# Mutating a minibinder against a diphosphoinositol-polyphosphate diphosphatase

The target is diphosphoinositol-polyphosphate diphosphatase from a Pirellulales bacterium.

Target sequence: MRIALSLATMGCLLCASAARAEMAIAQVSPGIYRGPAPECADDYRQLSRLGIKTVLDLRSFRRRQRERECACLKSHGITFLNVPVSFRPQRDGSAERALRILRDAERGPIYIHCEYGRDRSGLIIGLFRVRCEGWSLRAAYCEMRRFGFNSRLRGLERYFWECARRGAGRAPLSGRG

Starting binder sequence: MTEEEFYEKLDELLSRSDNLSPEEFKEKLDEIIEGFKSDGDYSPEEIETVEDPAEEAWLEFEYYKYYKQ

In silico complex, binder last:
């Protein structure tokens, strides 16, 4: 098949690609949204338009960016919480602290992000799906992968498979735990 | 140097890491670690408190390189 793309058609395709200036925000569940770190005025306006009440940032670094984000969110009346999640979350309980915030409906609507919104966010959302919404491990992991979770991040990967089923309280049998 | 100052040095290094090769980043990371260890008044517990943050910084650098190529 000869590619018969006209100059106008090719220009349209390029314009369509360039027209995606907004953050790729996805809704996880009622009152929970995910995506990348907001970086510009348009991003903060997008969060404000969604009625976001709390931003949950999972980054351990990026101090200047986090401080700027906090100030910008405050100007929109949005609460900024930084709960750093380690790439080795077994060592410090960091994933559990982040999940506790994410599941707190009183803080919603919540926007959860890390640097790119894929891996640390993917882990915490995967835990939420299993523990709070009753998803199977497989279904939650498939969603993580669909949103770009990198299985080479061994600490995050292992934490999901080893710890996602941890049930309510001290019950060692979270579903069959 | 304090643990908070150590974290600040790691964050500063990461903020400039886009133009660093893995070898350059590791060299600078090692310099920060050695500067902490060579302050003279450290205990095994103090040394342990910076090993985890240093590993996190390395993992964050690798993470940036993977997604920024």
């Amino acid at each position: 098949m000869r590619i018969a793309l006209s100059l106008a058609t090719m220009g349209c395709l390029l314009c369509a690609s360039a027209a995606r200036a907004e953050m790729a925000i996805a809704q996880v569940s009622p009152g929970i949204y995910r995506g990348p770190a907001p970086e510009c005025a348009d991003d903060y306006r997008q969060l404000s338009r969604l009625g976001i009440k709390t931003v949950l940032d999972l980054r351990s670094f990026r101090r200047r960016q986090r401080e700027r984000e906090c100030a910008c969110l405050k100007s929109h009346g949005i609460t900024f919480l930084n709960v750093p999640v380690s790439f080795r979350p077994q060592r410090d309980g960091s994933a559990e602290r982040a999940l506790r915030i994410l599941r707190d409906a009183e803080r919603g609507p919540i926007y959860i992000h890390c640097e790119y919104g894929r891996d640390r966010s993917g882990l915490i959302i995967g835990l939420f799906r299993v523990r709070c919404e009753g998803w199977s491990l497989r279904a939650a992991y498939c969603e993580m992968r669909r949103f770009g979770f990198n299985s080479r991040l061994r600490g995050l990967e292992r934490y999901f498979w080893e710890c996602a089923r941890r049930g309510a309280g001290r019950a060692p049998l979270s579903g069959r735990g | 140097m304090t643990e908070e100052e150590f974290y600040e040095k790691l964050d500063e290094l990461l903020s400039r890491s886009d133009n660093l090769s893995p070898e350059e980043f590791k060299e600078k990371l090692d310099e920060i670690i050695e500067g902490f260890k060579s302050d003279g008044d450290y205990s095994p517990e103090e040394i342990e408190t910076v090993e985890d943050p240093a590993e996190e910084a390395w993992l964050e650098f690798e993470y940036y390189k993977y997604y920024k190529q």

All structures and outcomes here come from computed predictions, not from measurements of binding.

## Step 1: D11→V, D18→A, Y63→E

The binder mutations D11→V, D18→A and Y63→E are expected to hurt badly. In the starting design, our first baseline, D11 on helix 1 hydrogen-bonds to the backbone of target R62 and R63, which valine's side chain cannot do. Y63 on helix 3 hydrogen-bonds to target D119, while loop residue D18 has no lasting contact. The variant cannot be placed reliably, leaving the cause uncertain.

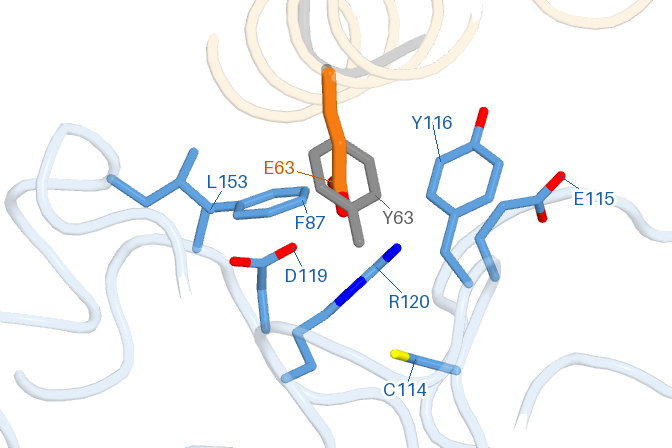
Y63→E near target F87, Y116, D119 and R120, with the old side chain gray, the new one orange and target residues blue. Throughout, dashed lines are the polar contacts of just the one model drawn; only those that persist from model to model count as bonds in the text.

## Step 2: E56→S, Y64→F

Together, E56→S and Y64→F are predicted to diminish binding sharply, and no dependable pose emerges. On helix 3, E56 hydrogen-bonds to target S86 and the F87 backbone and pairs with R91; short, neutral serine probably cannot do all this. Phenylalanine also lacks the hydroxyl that Y64 offers target R62.

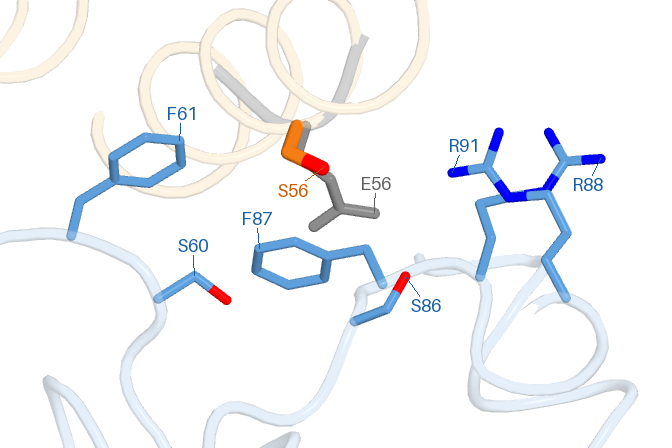
E56→S beside target F61, S86, F87 and R91.

## Step 3: L10→M, L14→K, E55→K

With L10→M, L14→K and E55→K, the design is far inferior by the score. Both helix 1 leucines lie against target F61, and E55 on helix 3 forms salt bridges with target R88 and R91. The new arrangement is unresolved, but one lysine plausibly spoils a hydrophobic patch while the other turns attraction into repulsion.

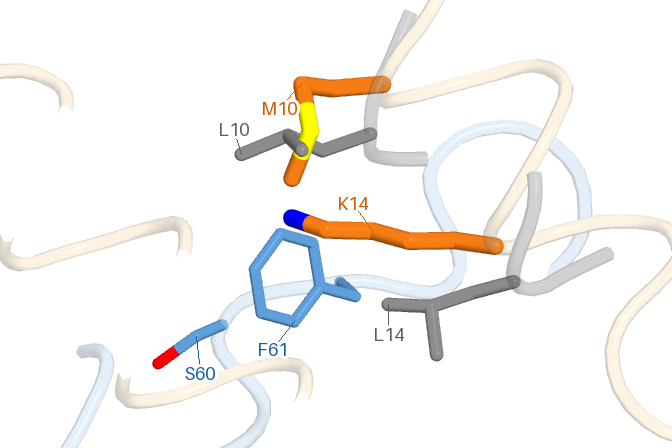
L14→K and L10→M near target S60 and F61.

## Step 4: E56→D, Y63→E

E56→D with Y63→E is expected to help, and becomes the baseline. D56 keeps the glutamate's hydrogen bonds and salt bridge and adds packing against target F87. E63 gives up the hydrogen bond to target D119, now a like-charged neighbour, but pairs with R120. Elsewhere, binder E60 gains a salt bridge to target R62 as Y64 leaves it, and Y67 reaches the target G148 backbone. Y63→E alone therefore seems unlikely to explain step 1.

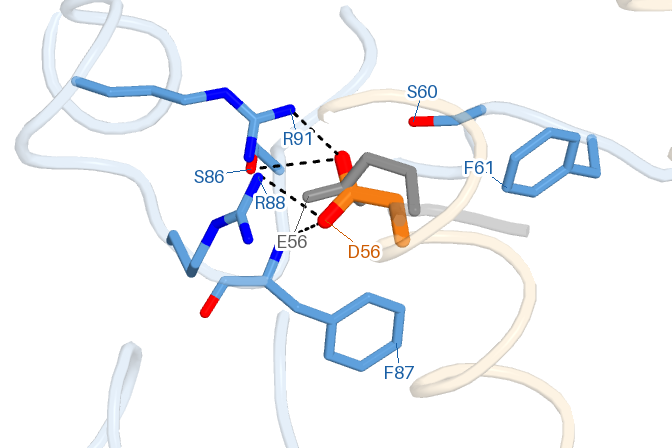
E56→D beside target F61, S86, F87 and R91.

## Step 5: E55→D, D56→Y, Y66→V

A large loss of binding is predicted for E55→D, D56→Y and Y66→V, all on helix 3. Without a trustworthy pose, we can only infer why. Tyrosine replaces the compact carboxylate anchored at target S86 and F87, while the shorter residues at 55 and 66 may fall short of target R88 and N150, respectively.

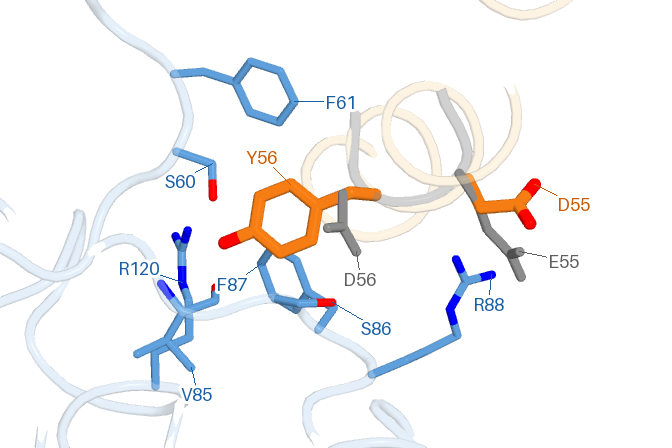
D56→Y and E55→D near target F61, S86, F87 and R88.

## Step 6: Y7→F, Y66→F

Y7→F and Y66→F leave the score essentially unchanged, so the baseline stays. F7 on helix 1 still rests against target F61 and adds S60, and F66 still meets target N150. In this background, the rings appear sufficient without their hydroxyls.

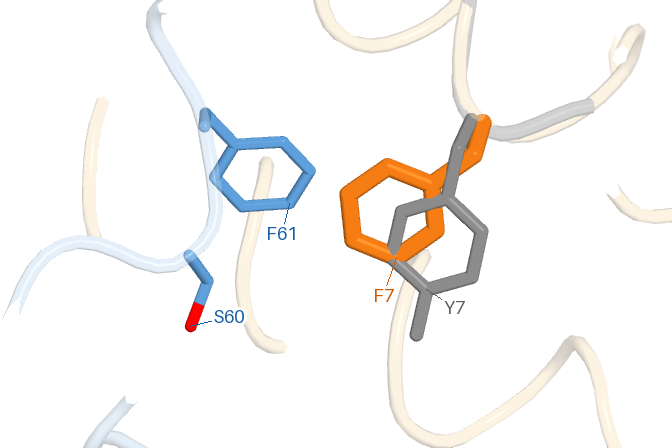
Y7→F beside target S60 and F61.

## Step 7: Y42→H, D52→M, Y64→F

The variant with Y42→H, D52→M and Y64→F is superior by the score, and all three are carried forward. On helix 3, position 52 trades a salt bridge with target R91 for packing against R91 and D92. Removing a negative charge near D92 may help, though this mutation is not isolated. Loop position 42 stays out of steady contact, and position 64 only grazes target Y116 with either ring.

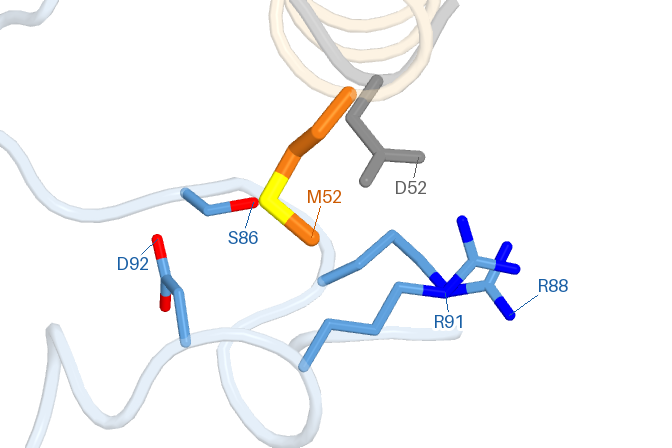
D52→M near target R88, R91 and D92.

## Step 8: E8→N, D11→E

E8→N and D11→E are predicted to make little difference and are not kept. Position 8 on helix 1 loses its salt bridge to target R63, and binder D56 slips off target F61. E11 preserves the hydrogen bonds to the target's R62 and R63 backbone, suggesting that either acid fits.

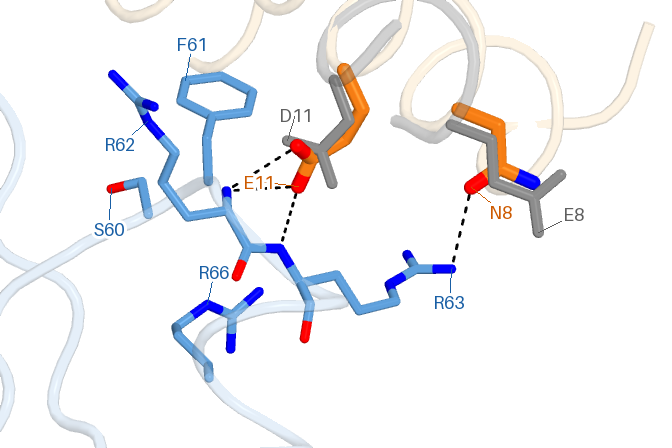
D11→E and E8→N near target F61, R62 and R63.

## Step 9: D11→W, E63→W

Introducing D11→W and E63→W is expected to hurt severely, and leaves no convincing pose. Tryptophan cannot reproduce D11's carboxylate bonds to the target backbone or E63's salt bridge with target R120. Since position 63 earlier accommodated tyrosine, position 11 is the likelier problem.

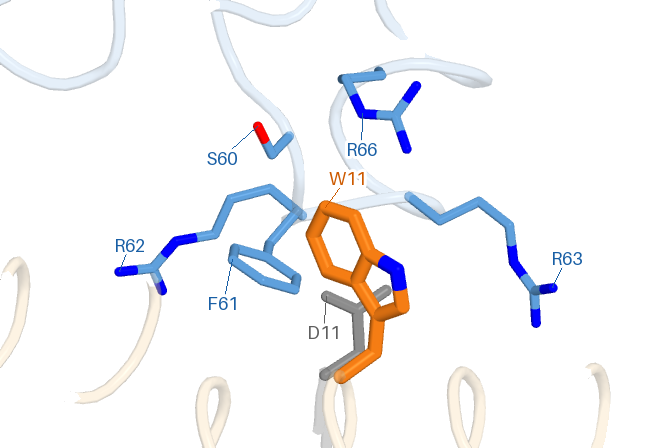
D11→W beside target F61, R62 and R63.

## Step 10: Y66→K, Y67→R

By the score, Y66→K with Y67→R is greatly inferior. Late in helix 3, Y66 contacts target N150, while Y67 lies against target Y116, R118 and D119 and hydrogen-bonds to D119 and the G148 backbone. The variant's placement is uncertain, but flexible, positive side chains may substitute poorly for rings near R118.

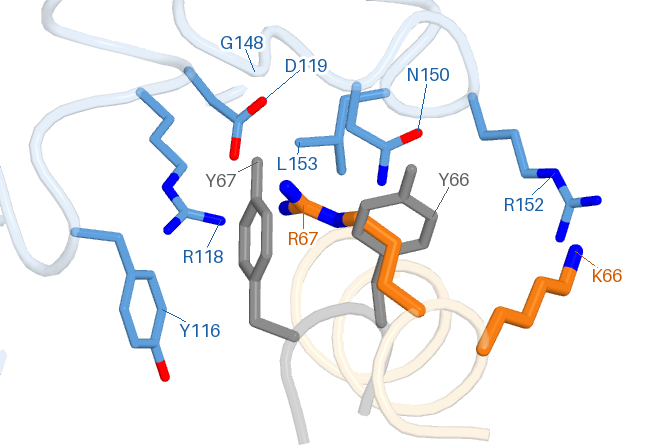
Y67→R and Y66→K near target Y116, R118, D119 and N150.

## Step 11: D11→E, F36→Y, K68→H

D11→E, F36→Y and K68→H are predicted to boost binding and enter the baseline. E11 retains the aspartate's contacts, and position 36 on helix 2 makes no stable target contact before or after. In the terminal loop, H68 settles against target Y116, where lysine had no consistent partner. This ring contact is a plausible, unproven source of the gain.

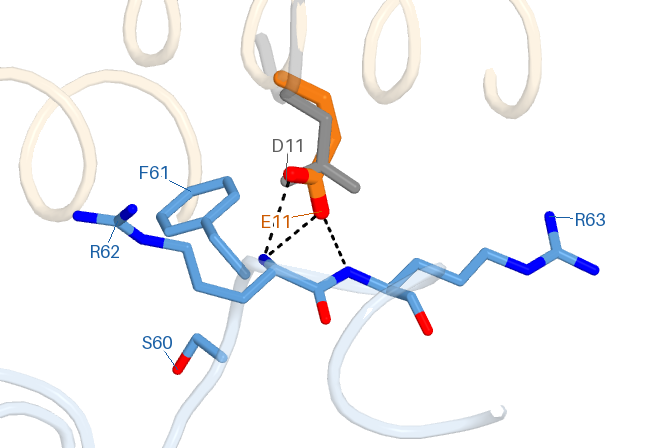
D11→E beside target F61, R62 and R63.

## Step 12: L14→F, E60→L

Combining L14→F and E60→L should hurt considerably, according to the prediction, which finds no reliable pose. On helix 3, E60 lies against target F61 and F87 while bridging to R62 and R120. Leucine could supply packing but neither salt bridge, and the larger F14 might crowd target F61.

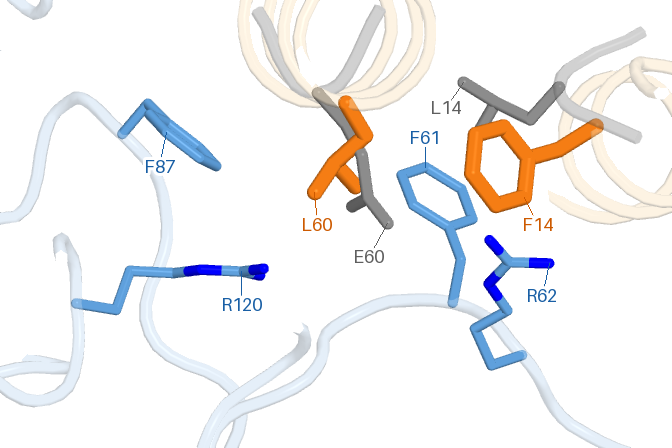
E60→L and L14→F near target F61, R62, F87 and R120.

## Step 13: E8→N, L59→G

For E8→N with L59→G, the score is about level, and the baseline holds. N8 hydrogen-bonds to target R63, which E8 no longer steadily contacts. On helix 3, glycine gives up leucine's packing against target F87, only brushing it and L153, while binder H68 gains a hydrogen bond to target Y116. Gains and losses may cancel.

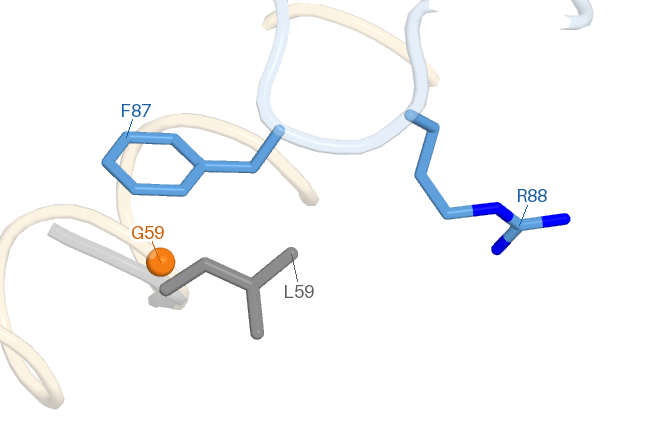
L59→G near target F87 and R88.

## Step 14: E11→K, E55→L, E63→D

E11→K, E55→L and E63→D are predicted to diminish binding greatly. Lysine puts positive charge beside target R62 and R63, leucine cannot form salt bridges with target R88 and R91, and aspartate may not reach target R120. With no credible pose, these explanations cannot be separated.

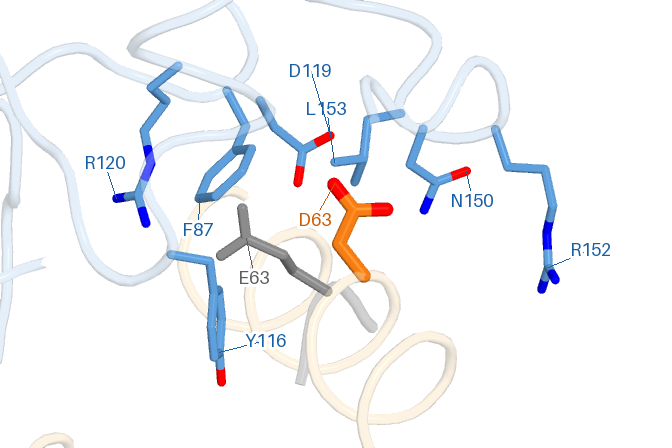
E63→D near target F87, Y116, D119 and R120.

## Step 15: P53→L, L59→G

P53→L with L59→G is expected to help, and both are kept. Position 53 only skims target F61 before and after, and G59 again surrenders packing against target F87, so local contacts do not explain the gain. Removing proline may steady helix 3. Elsewhere, binder E4 pairs with target R63 and Y7 bonds to the target S60 backbone, while binder E60 loses its bridge to target R62.

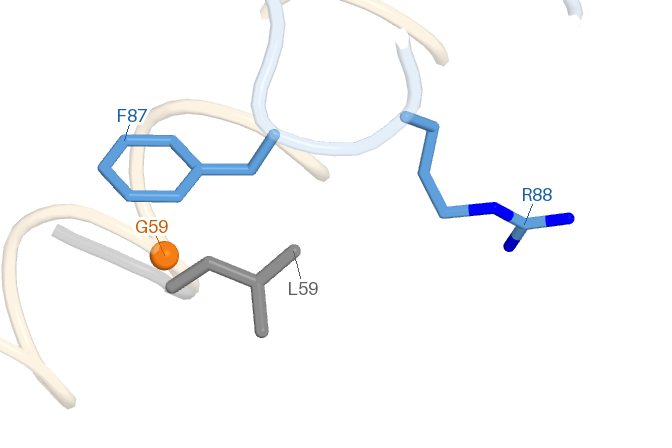
L59→G beside target F87 and R88.

## What this target wants from a binder

The step 15 design is the best overall, far superior to the start by the score, with a confidently predicted interface.

Final binder sequence: MTEEEFYEKLEELLSRSDNLSPEEFKEKLDEIIEGYKSDGDHSPEEIETVEMLAEDAWGEFEEFKYYHQ

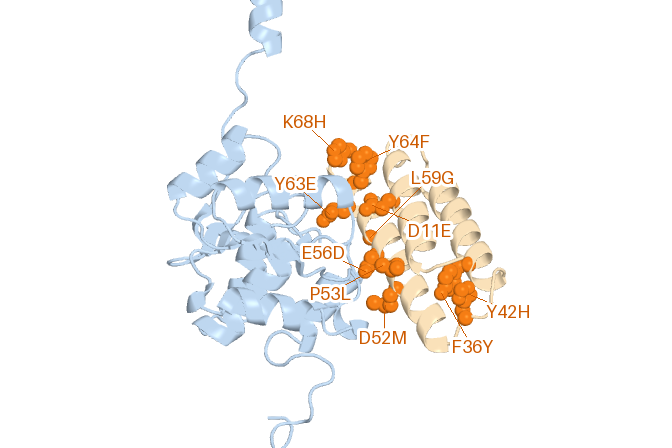
The final complex, with the target pale blue, the binder pale orange and side chains that differ from the start as orange spheres.

The predictions favor a hydrophobic surround for target F61, supplied by binder Y7, L10, L14 and A57. They also favor well-placed binder acids: aspartate or glutamate at 11 for the target's R62 and R63 backbone, D56 for S86 and the F87 backbone, E55 for R88 and R91, E60 and E63 for R120, and E4 for R63.

Toward the binder's end, the predictions favor rings: tyrosine or phenylalanine at 66 against target N150, Y67 across Y116, R118 and D119, and H68 against Y116. Not every contact needs preserving, since the best design has methionine at 52 and glycine at 59.

The predictions argue against adding lysine or arginine to this interface, removing the carboxylates at binder positions 11, 55, 56 and 60, or replacing the rings at 66 and 67 with non-aromatic residues. Because the mutations were tried in groups, each single-position preference remains an inference.